# Mutations in a minibinder against a bacterial oxidative damage protection protein

The starting design was an 84-residue helical minibinder that lay with its first helix across the target, a bacterial oxidative damage protection protein.

Target sequence: MATLKCSRCGQEREAVTNVAFYTGDVKDKLMANACQVCWDEWIKMQIMIINEYRLNLMDPKTDEFLNKQVLAFFNLDGGAKQASVDYVPPEGAE

Starting binder sequence: SREMLYIRAYRKLQYYALKESSSPDALPTKKQVNELIREYGKDALEMARWVISNFRKNGPDTAEGKMMIRASKFVIKQYKKLNN

Modelled complex:
């Protein structure tokens, strides 16, 4: 099992195994930078975001929004993060 | 694109499953699966087949893998029932 320094929690942990339907650059960024523990936390966060913002999962704008949110969750959105939400995760609490 | 349709269906299935329980044993209800099939049609079937194949190769024992394989098998079962 490969390990990496997680871009979200900062800890050396097992890399995420499977990011499902993400492809291309997004997949590459996630597989190179996300640990499995934080990926499981993202899945829970995604549910909360869907509920809080009452997202319509059939809406293509939801796809774009959630793709931006996963990259932001892992600090992988560079300039896009600066343009949308100024969120920095706390130190690797997990 | 077709990839975007699959991620939408996947997110919906995952949402339904996790709404019932955070356990990897969680399953969406029959009503939820029927709604997914109504919303996404054949794309729900194709997504479910891909999920099973993909997770069997990559992380079948993860919480997400266990849950989504089980949920996807249920989608395939319900799809066959509604279309036969």
């Amino acid at each position: 099992m490969a390990t990496l320094k997680c871009s979200r929690c900062g800890q050396e942990r097992e890399a995420v195994t499977n990011v499902a339907f993400y492809t291309g650059d997004v997949k590459d960024k996630l597989m190179a930078n996300a640990c499995q523990v934080c990926w499981d936390e993202w899945i829970k966060m995604q549910i909360m975001i869907i509920n809080e913002y009452r997202l319509n999962l059939m809406d293509p704008k939801t796809d774009e929004f959630l793709n931006k949110q996963v990259l932001a969750f892992f600090n992988l959105d560079g300039g896009a993060k600066q343009a949308s939400v100024d969120y920095v995760p706390p130190e690797g609490a997990e | 694109s077709r990839e975007m349709l699959y991620i939408r269906a996947y997110r919906k299935l995952q949402y339904y499953a996790l709404k019932e329980s955070s356990s990897p044993d969680a399953l969406p209800t029959k009503k939820q699966v029927n709604e997914l099939i109504r919303e996404y049609g054949k794309d729900a079937l194709e997504m479910a087949r891909w999920v099973i194949s993909n997770f069997r190769k990559n992380g079948p024992d993860t919480a997400e893998g266990k849950m989504m394989i089980r949920a996807s098998k249920f989608v395939i079962k319900q799809y066959k029932k509604l279309n036969n």

Binder helix 1 ran from target F21 and Y22, past D63, to the hydrophobic side chains of I43, I47, I50 and L57. Helix 3 met the target loop carrying N18, A20 and F21, while helices 2 and 4 touched the target through binder Y40 and E64. All structures and binding outcomes here were predicted by a model, not measured. Each step mutated the best design so far, the incumbent, and was compared with it.

## 1. R8N

With R8N in helix 1, computed binding went down sharply. Binder R8 had rested against target M58 and P60 and formed a salt bridge with D63. The variant could not be placed reliably, plausibly because asparagine has neither the reach nor the charge for that bridge.

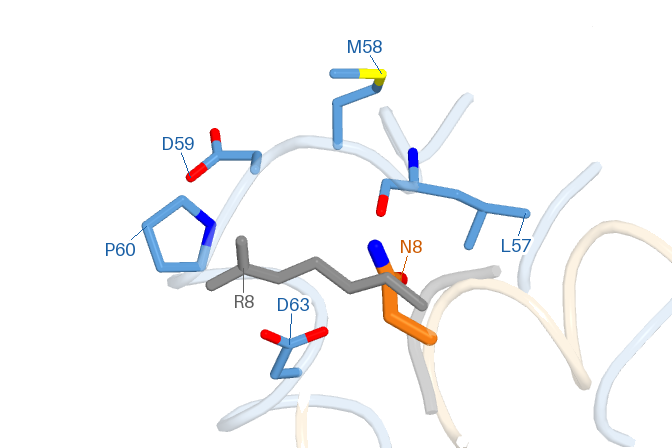
R8N laid onto the incumbent's pose near target M58, P60 and D63, with the old side chain gray, the new one orange and target residues blue. The close-ups each come from a single predicted structure, whose polar contacts are dashed; a bond that most other predictions lack is treated as absent in the text.

## 2. E3L

E3L, near the start of helix 1, ranked far lower. Binder E3 had only grazed target T23, yet the leucine variant had no dependable binding position. So faint a contact did not explain the loss.

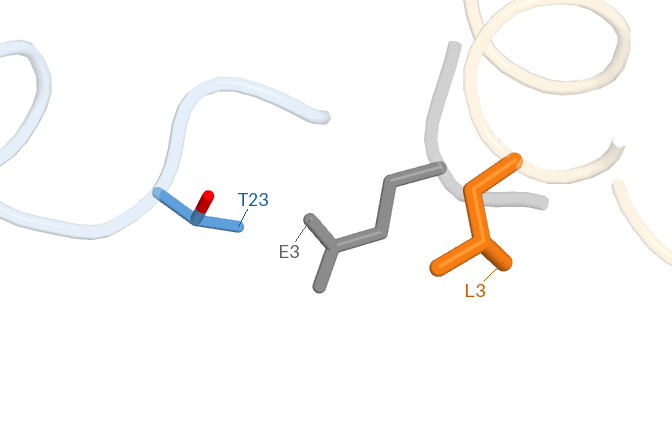
E3L laid onto the incumbent's pose beside target T23.

## 3. N54K

N54K in helix 3 ranked lower. Binder N54 had hydrogen-bonded to target N18, whereas lysine lay against A20 instead. The long, flexible side chain was probably a poor substitute for a short amide at this loop.

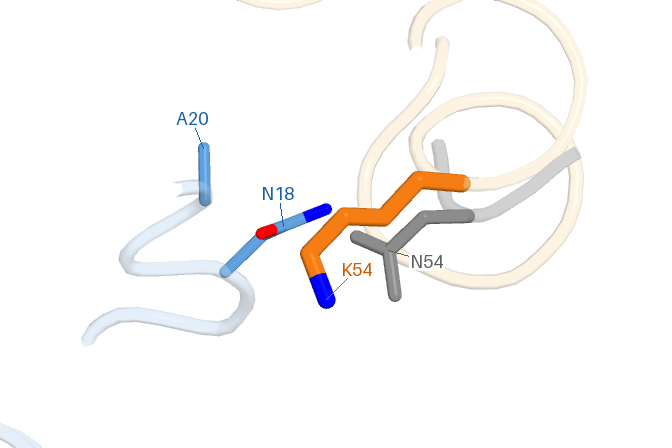
N54K with target N18 and A20.

## 4. E64K

The charge reversal E64K in helix 4 sent computed binding far down. Binder E64 had hydrogen-bonded to target W39 and touched I43, and the variant's placement was uncertain. Lysine cannot accept a hydrogen bond from the tryptophan NH, which may account for the result.

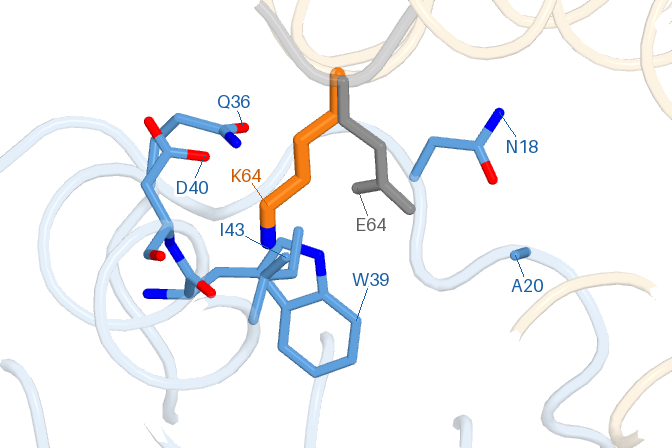
E64K laid onto the incumbent's pose near target W39, D40 and I43.

## 5. R11L/F55R

R11L/F55R, in helices 1 and 3, ranked far below the incumbent. Binder R11 had hydrogen-bonded to target Y22, Q46 and N67, formed a salt bridge with D63 and touched L66, while binder F55 had leaned on target N18. No reliable complex emerged, and this step could not apportion the loss between the mutations.

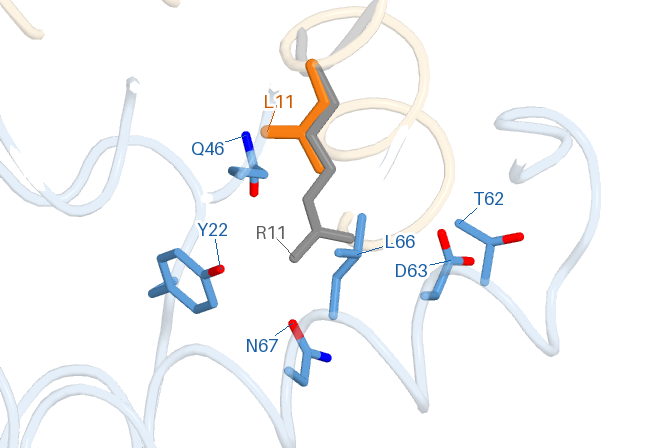
R11L from the double mutant, laid onto the incumbent's pose near target Y22, Q46, D63 and N67.

## 6. Y15F

Y15F in helix 1 left computed binding about level and was not kept. Phenylalanine retained the tyrosine's contacts with target I47, I50 and N51 but lost the hydrogen bond to N51. The ring therefore seemed to matter more than the hydroxyl.

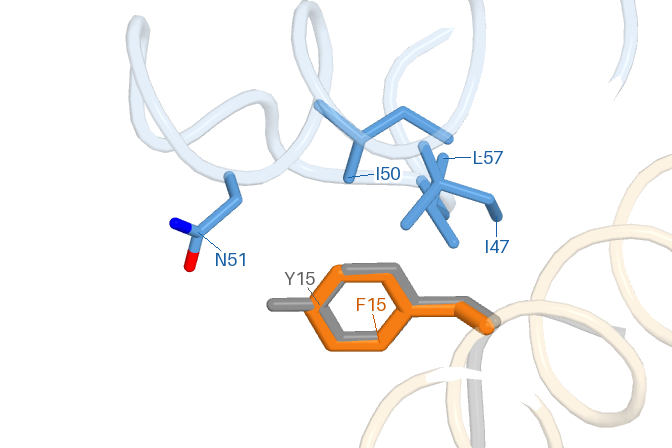
Y15F with target I47, I50 and N51.

## 7. R11L

R11L alone also ranked far lower, again without a trustworthy placement. Leucine can form neither the salt bridge to target D63 nor the surrounding hydrogen bonds, so this polar site appeared to need the arginine. R11L was enough to cause a loss like that in step 5, leaving the effect of F55R unknown.

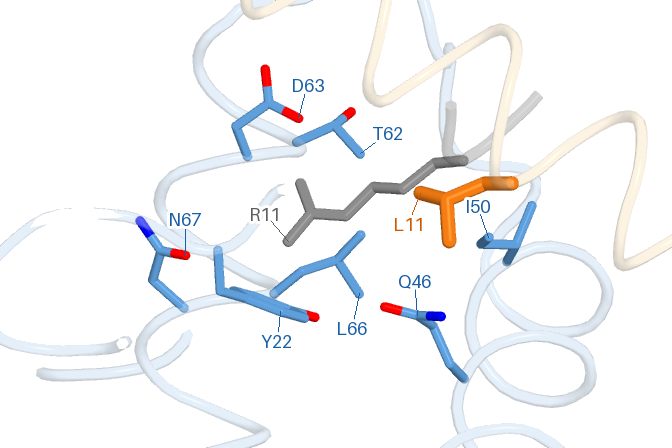
R11L with target Y22, Q46, D63 and N67.

## 8. S23F

Computed binding went up with S23F, in the loop after helix 1. Serine had made no lasting contact, whereas phenylalanine reached target D40 and I43. The ring probably extended the interface by covering nonpolar surface on that target helix. This variant became the incumbent.

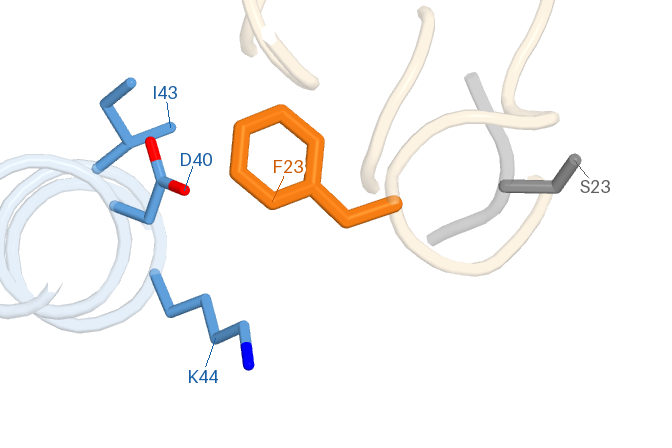
S23F with target D40, I43 and K44.

## 9. T62S

T62S, in the loop before helix 4, ranked lower. Binder T62 had brushed target T17 and Q36, and serine made no persistent contact. The missing methyl group may have helped shape the loop, but these marginal contacts offered little explanation.

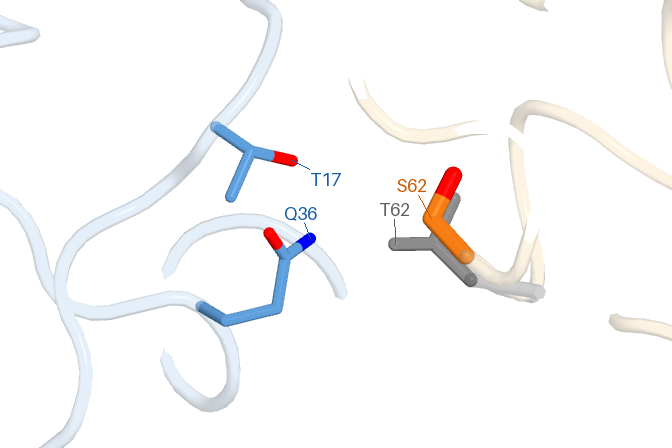
T62S with target T17 and Q36.

## 10. N54Q

N54Q brought computed binding down steeply. Glutamine still reached target N18, now through a backbone hydrogen bond. Elsewhere, binder R11 lost its hydrogen bond to target Y22 and binder W50 left target F21, although R11 and Y15 gained contact with target L57, and binder Q14 with F21. The extra methylene apparently shifted the fit across the interface.

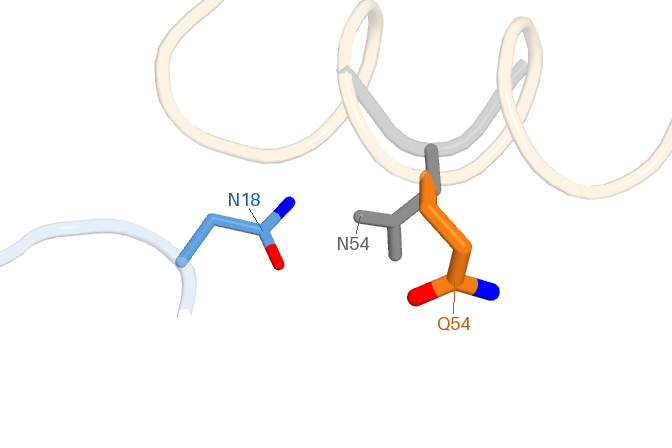
N54Q with target N18.

## 11. A9L

A9L in helix 1 ranked higher and was carried forward with S23F. Alanine had not steadily engaged the target, but leucine reached M58, a suitable hydrophobic partner. Binder Y15 also gained contact with target L57, while binder Q14 and W50 lost target I43 and A20, respectively. The added nonpolar contact around L57 and M58 probably outweighed those losses.

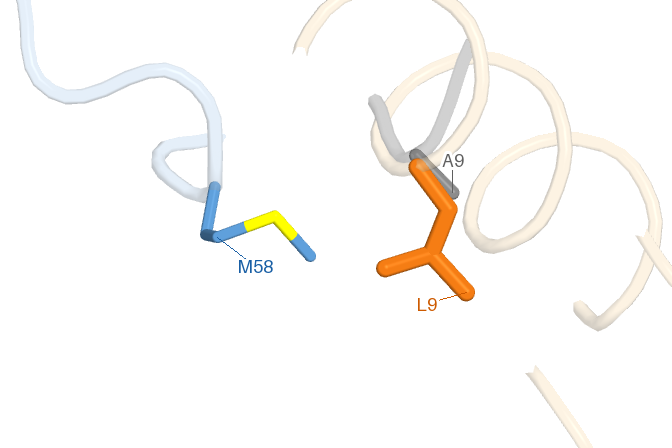
A9L with target M58.

## 12. Y6N/I7A

Y6N/I7A in helix 1 raised computed binding, giving a new incumbent. By this stage binder Y6 had no stable target contact, and asparagine made none. Alanine kept the isoleucine's contact with target F21. Binder W50 regained target A20, and binder M4 lost target D63. Smaller side chains may have let the target loop settle better, but neither mutation could be credited separately.

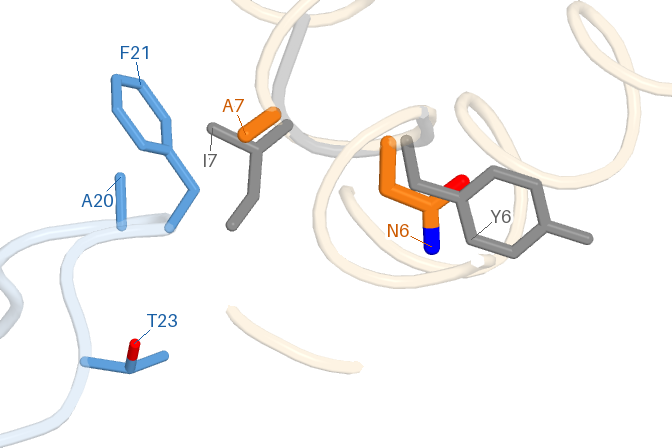
Y6N/I7A with target A20, F21 and T23.

## 13. Y15I

Computed binding fell heavily with Y15I. Isoleucine still touched target I47, I50 and L57 but lost all contact with N51. Binder L9 also left target M58, while binder R8 gained target L57. Since phenylalanine had been tolerated without the hydrogen bond, the likelier cause was replacing a broad ring with a shorter, branched side chain.

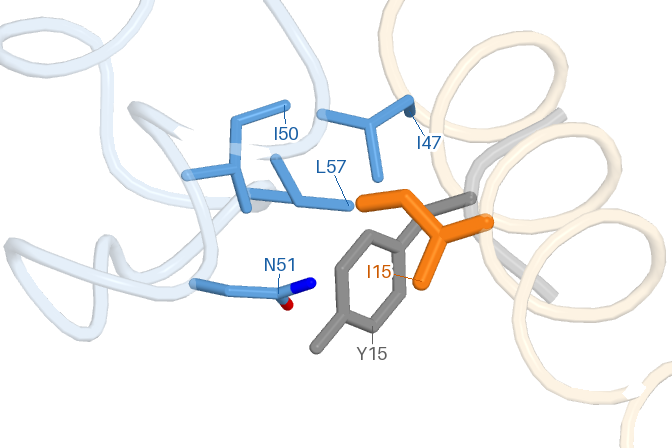
Y15I with target I47, I50, N51 and L57.

## 14. N54Y

N54Y ranked much lower. Tyrosine lay against target N18 and A20 without the original hydrogen bond. Binder W50 lost A20, and binder N58 lost its contact and backbone hydrogen bond with N18. Lysine, glutamine and tyrosine are all larger than asparagine, and all fared worse, suggesting a site suited to a compact polar residue.

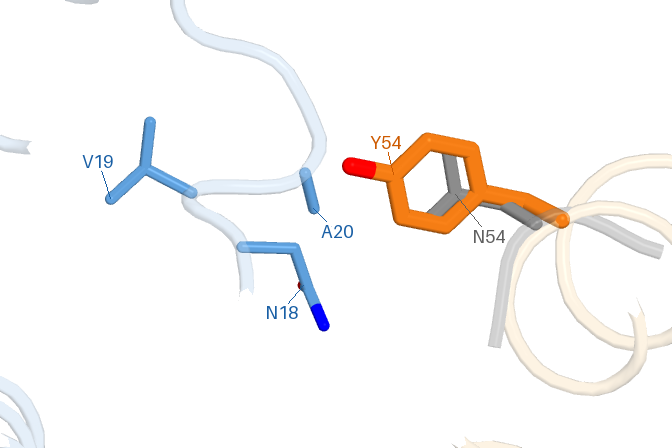
N54Y with target N18, V19 and A20.

## 15. R8L/L18F

With R8L/L18F in helix 1, computed binding went down by a large margin. Binder L8 touched target L57 and M58 but gave up P60 and the D63 salt bridge, while binder F18 added target I43 to the existing I47 contact. Binder R11 left target L57, and hydrogen bonds from binder Q14 to target Q46 and binder N58 to target N18 disappeared. The lost salt bridge was a plausible cause, in line with R8N, but L18F may have contributed.

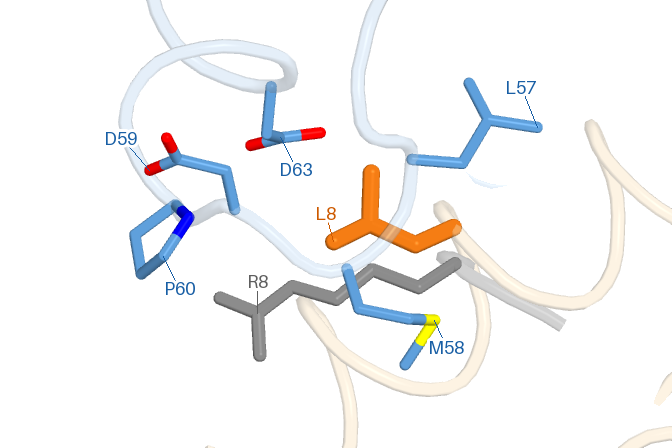
R8L from the double mutant, with target L57, M58, P60 and D63.

## 16. L18M

L18M ranked about even with the incumbent, which was retained. Binder L18 had touched target I47, and methionine also reached I43 and K44. The wider contact brought no clear predicted gain, perhaps because ordering a flexible side chain carries a cost.

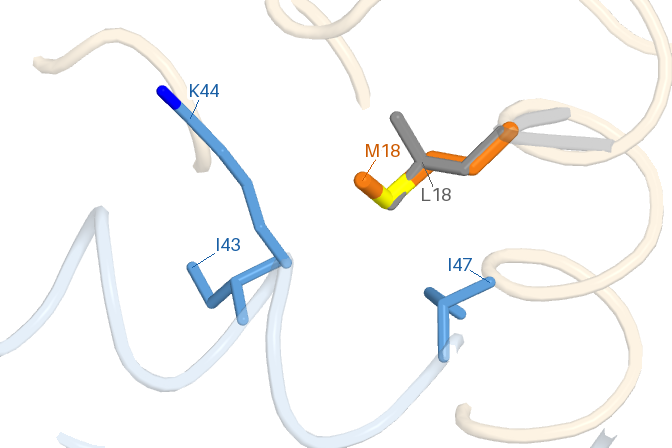
L18M with target I43, K44 and I47.

## 17. A7E/F55A

A7E/F55A, in helices 1 and 3, lowered computed binding greatly. Binder E7 still touched target F21, but binder A55 lost the phenylalanine's contact with target N18. Binder W50 left target A20, and binder N58 lost its backbone hydrogen bond to N18. A charge beside the F21 ring, weaker support for the target loop, or both could have been responsible.

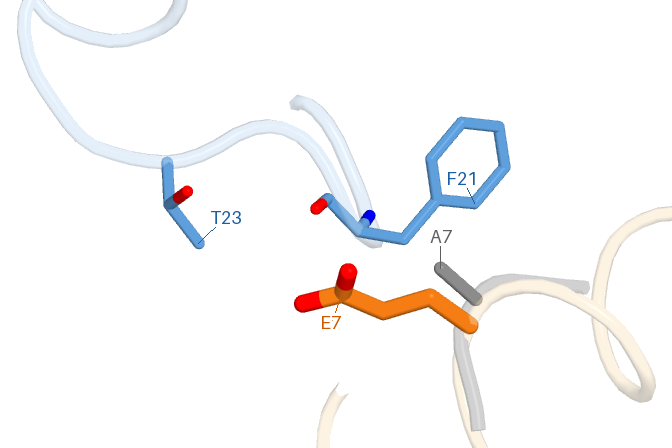
A7E from the double mutant, with target F21 and T23.

## The final design and what the target favors

The best design carried Y6N/I7A/A9L/S23F. It ranked far higher than the start, and its interface was predicted with confidence.

Final binder sequence: SREMLNARLYRKLQYYALKESSFPDALPTKKQVNELIREYGKDALEMARWVISNFRKNGPDTAEGKMMIRASKFVIKQYKKLNN

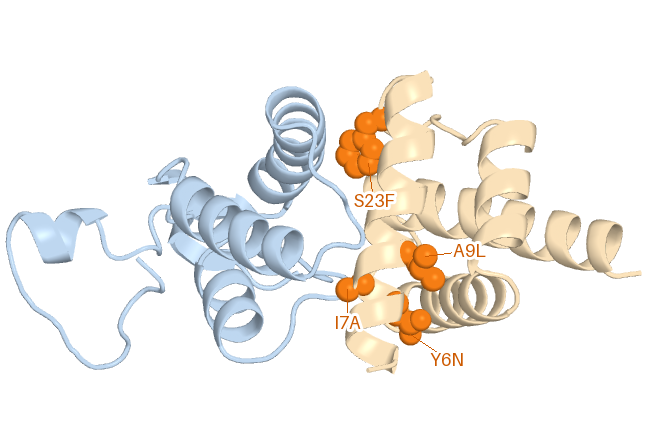
The final complex, with the target pale blue, the binder pale orange and side chains that differ from the start as orange spheres.

The predictions favor arginine at binder positions 8 and 11, both paired with target D63, with R11 also hydrogen-bonding to Y22 and Q46. They favor an aromatic ring at position 15 against target I47, I50 and N51, a compact asparagine at 54 for target N18, and glutamate at 64 for target W39.

Around these anchors, leucine at binder position 9 and phenylalanine at 23 added useful nonpolar contact with target M58 and I43, while leucine and methionine served about equally at 18. Binder A7, Y10 and W50 covered target F21, with F55 and N58 against target N18, though their individual contributions were not isolated.

The predictions argue against removing either arginine's charge, reversing the charge at 64, enlarging residue 54 or trading the ring at 15 for isoleucine. Even lightly engaged positions call for care, since E3L and T62S both lowered computed binding.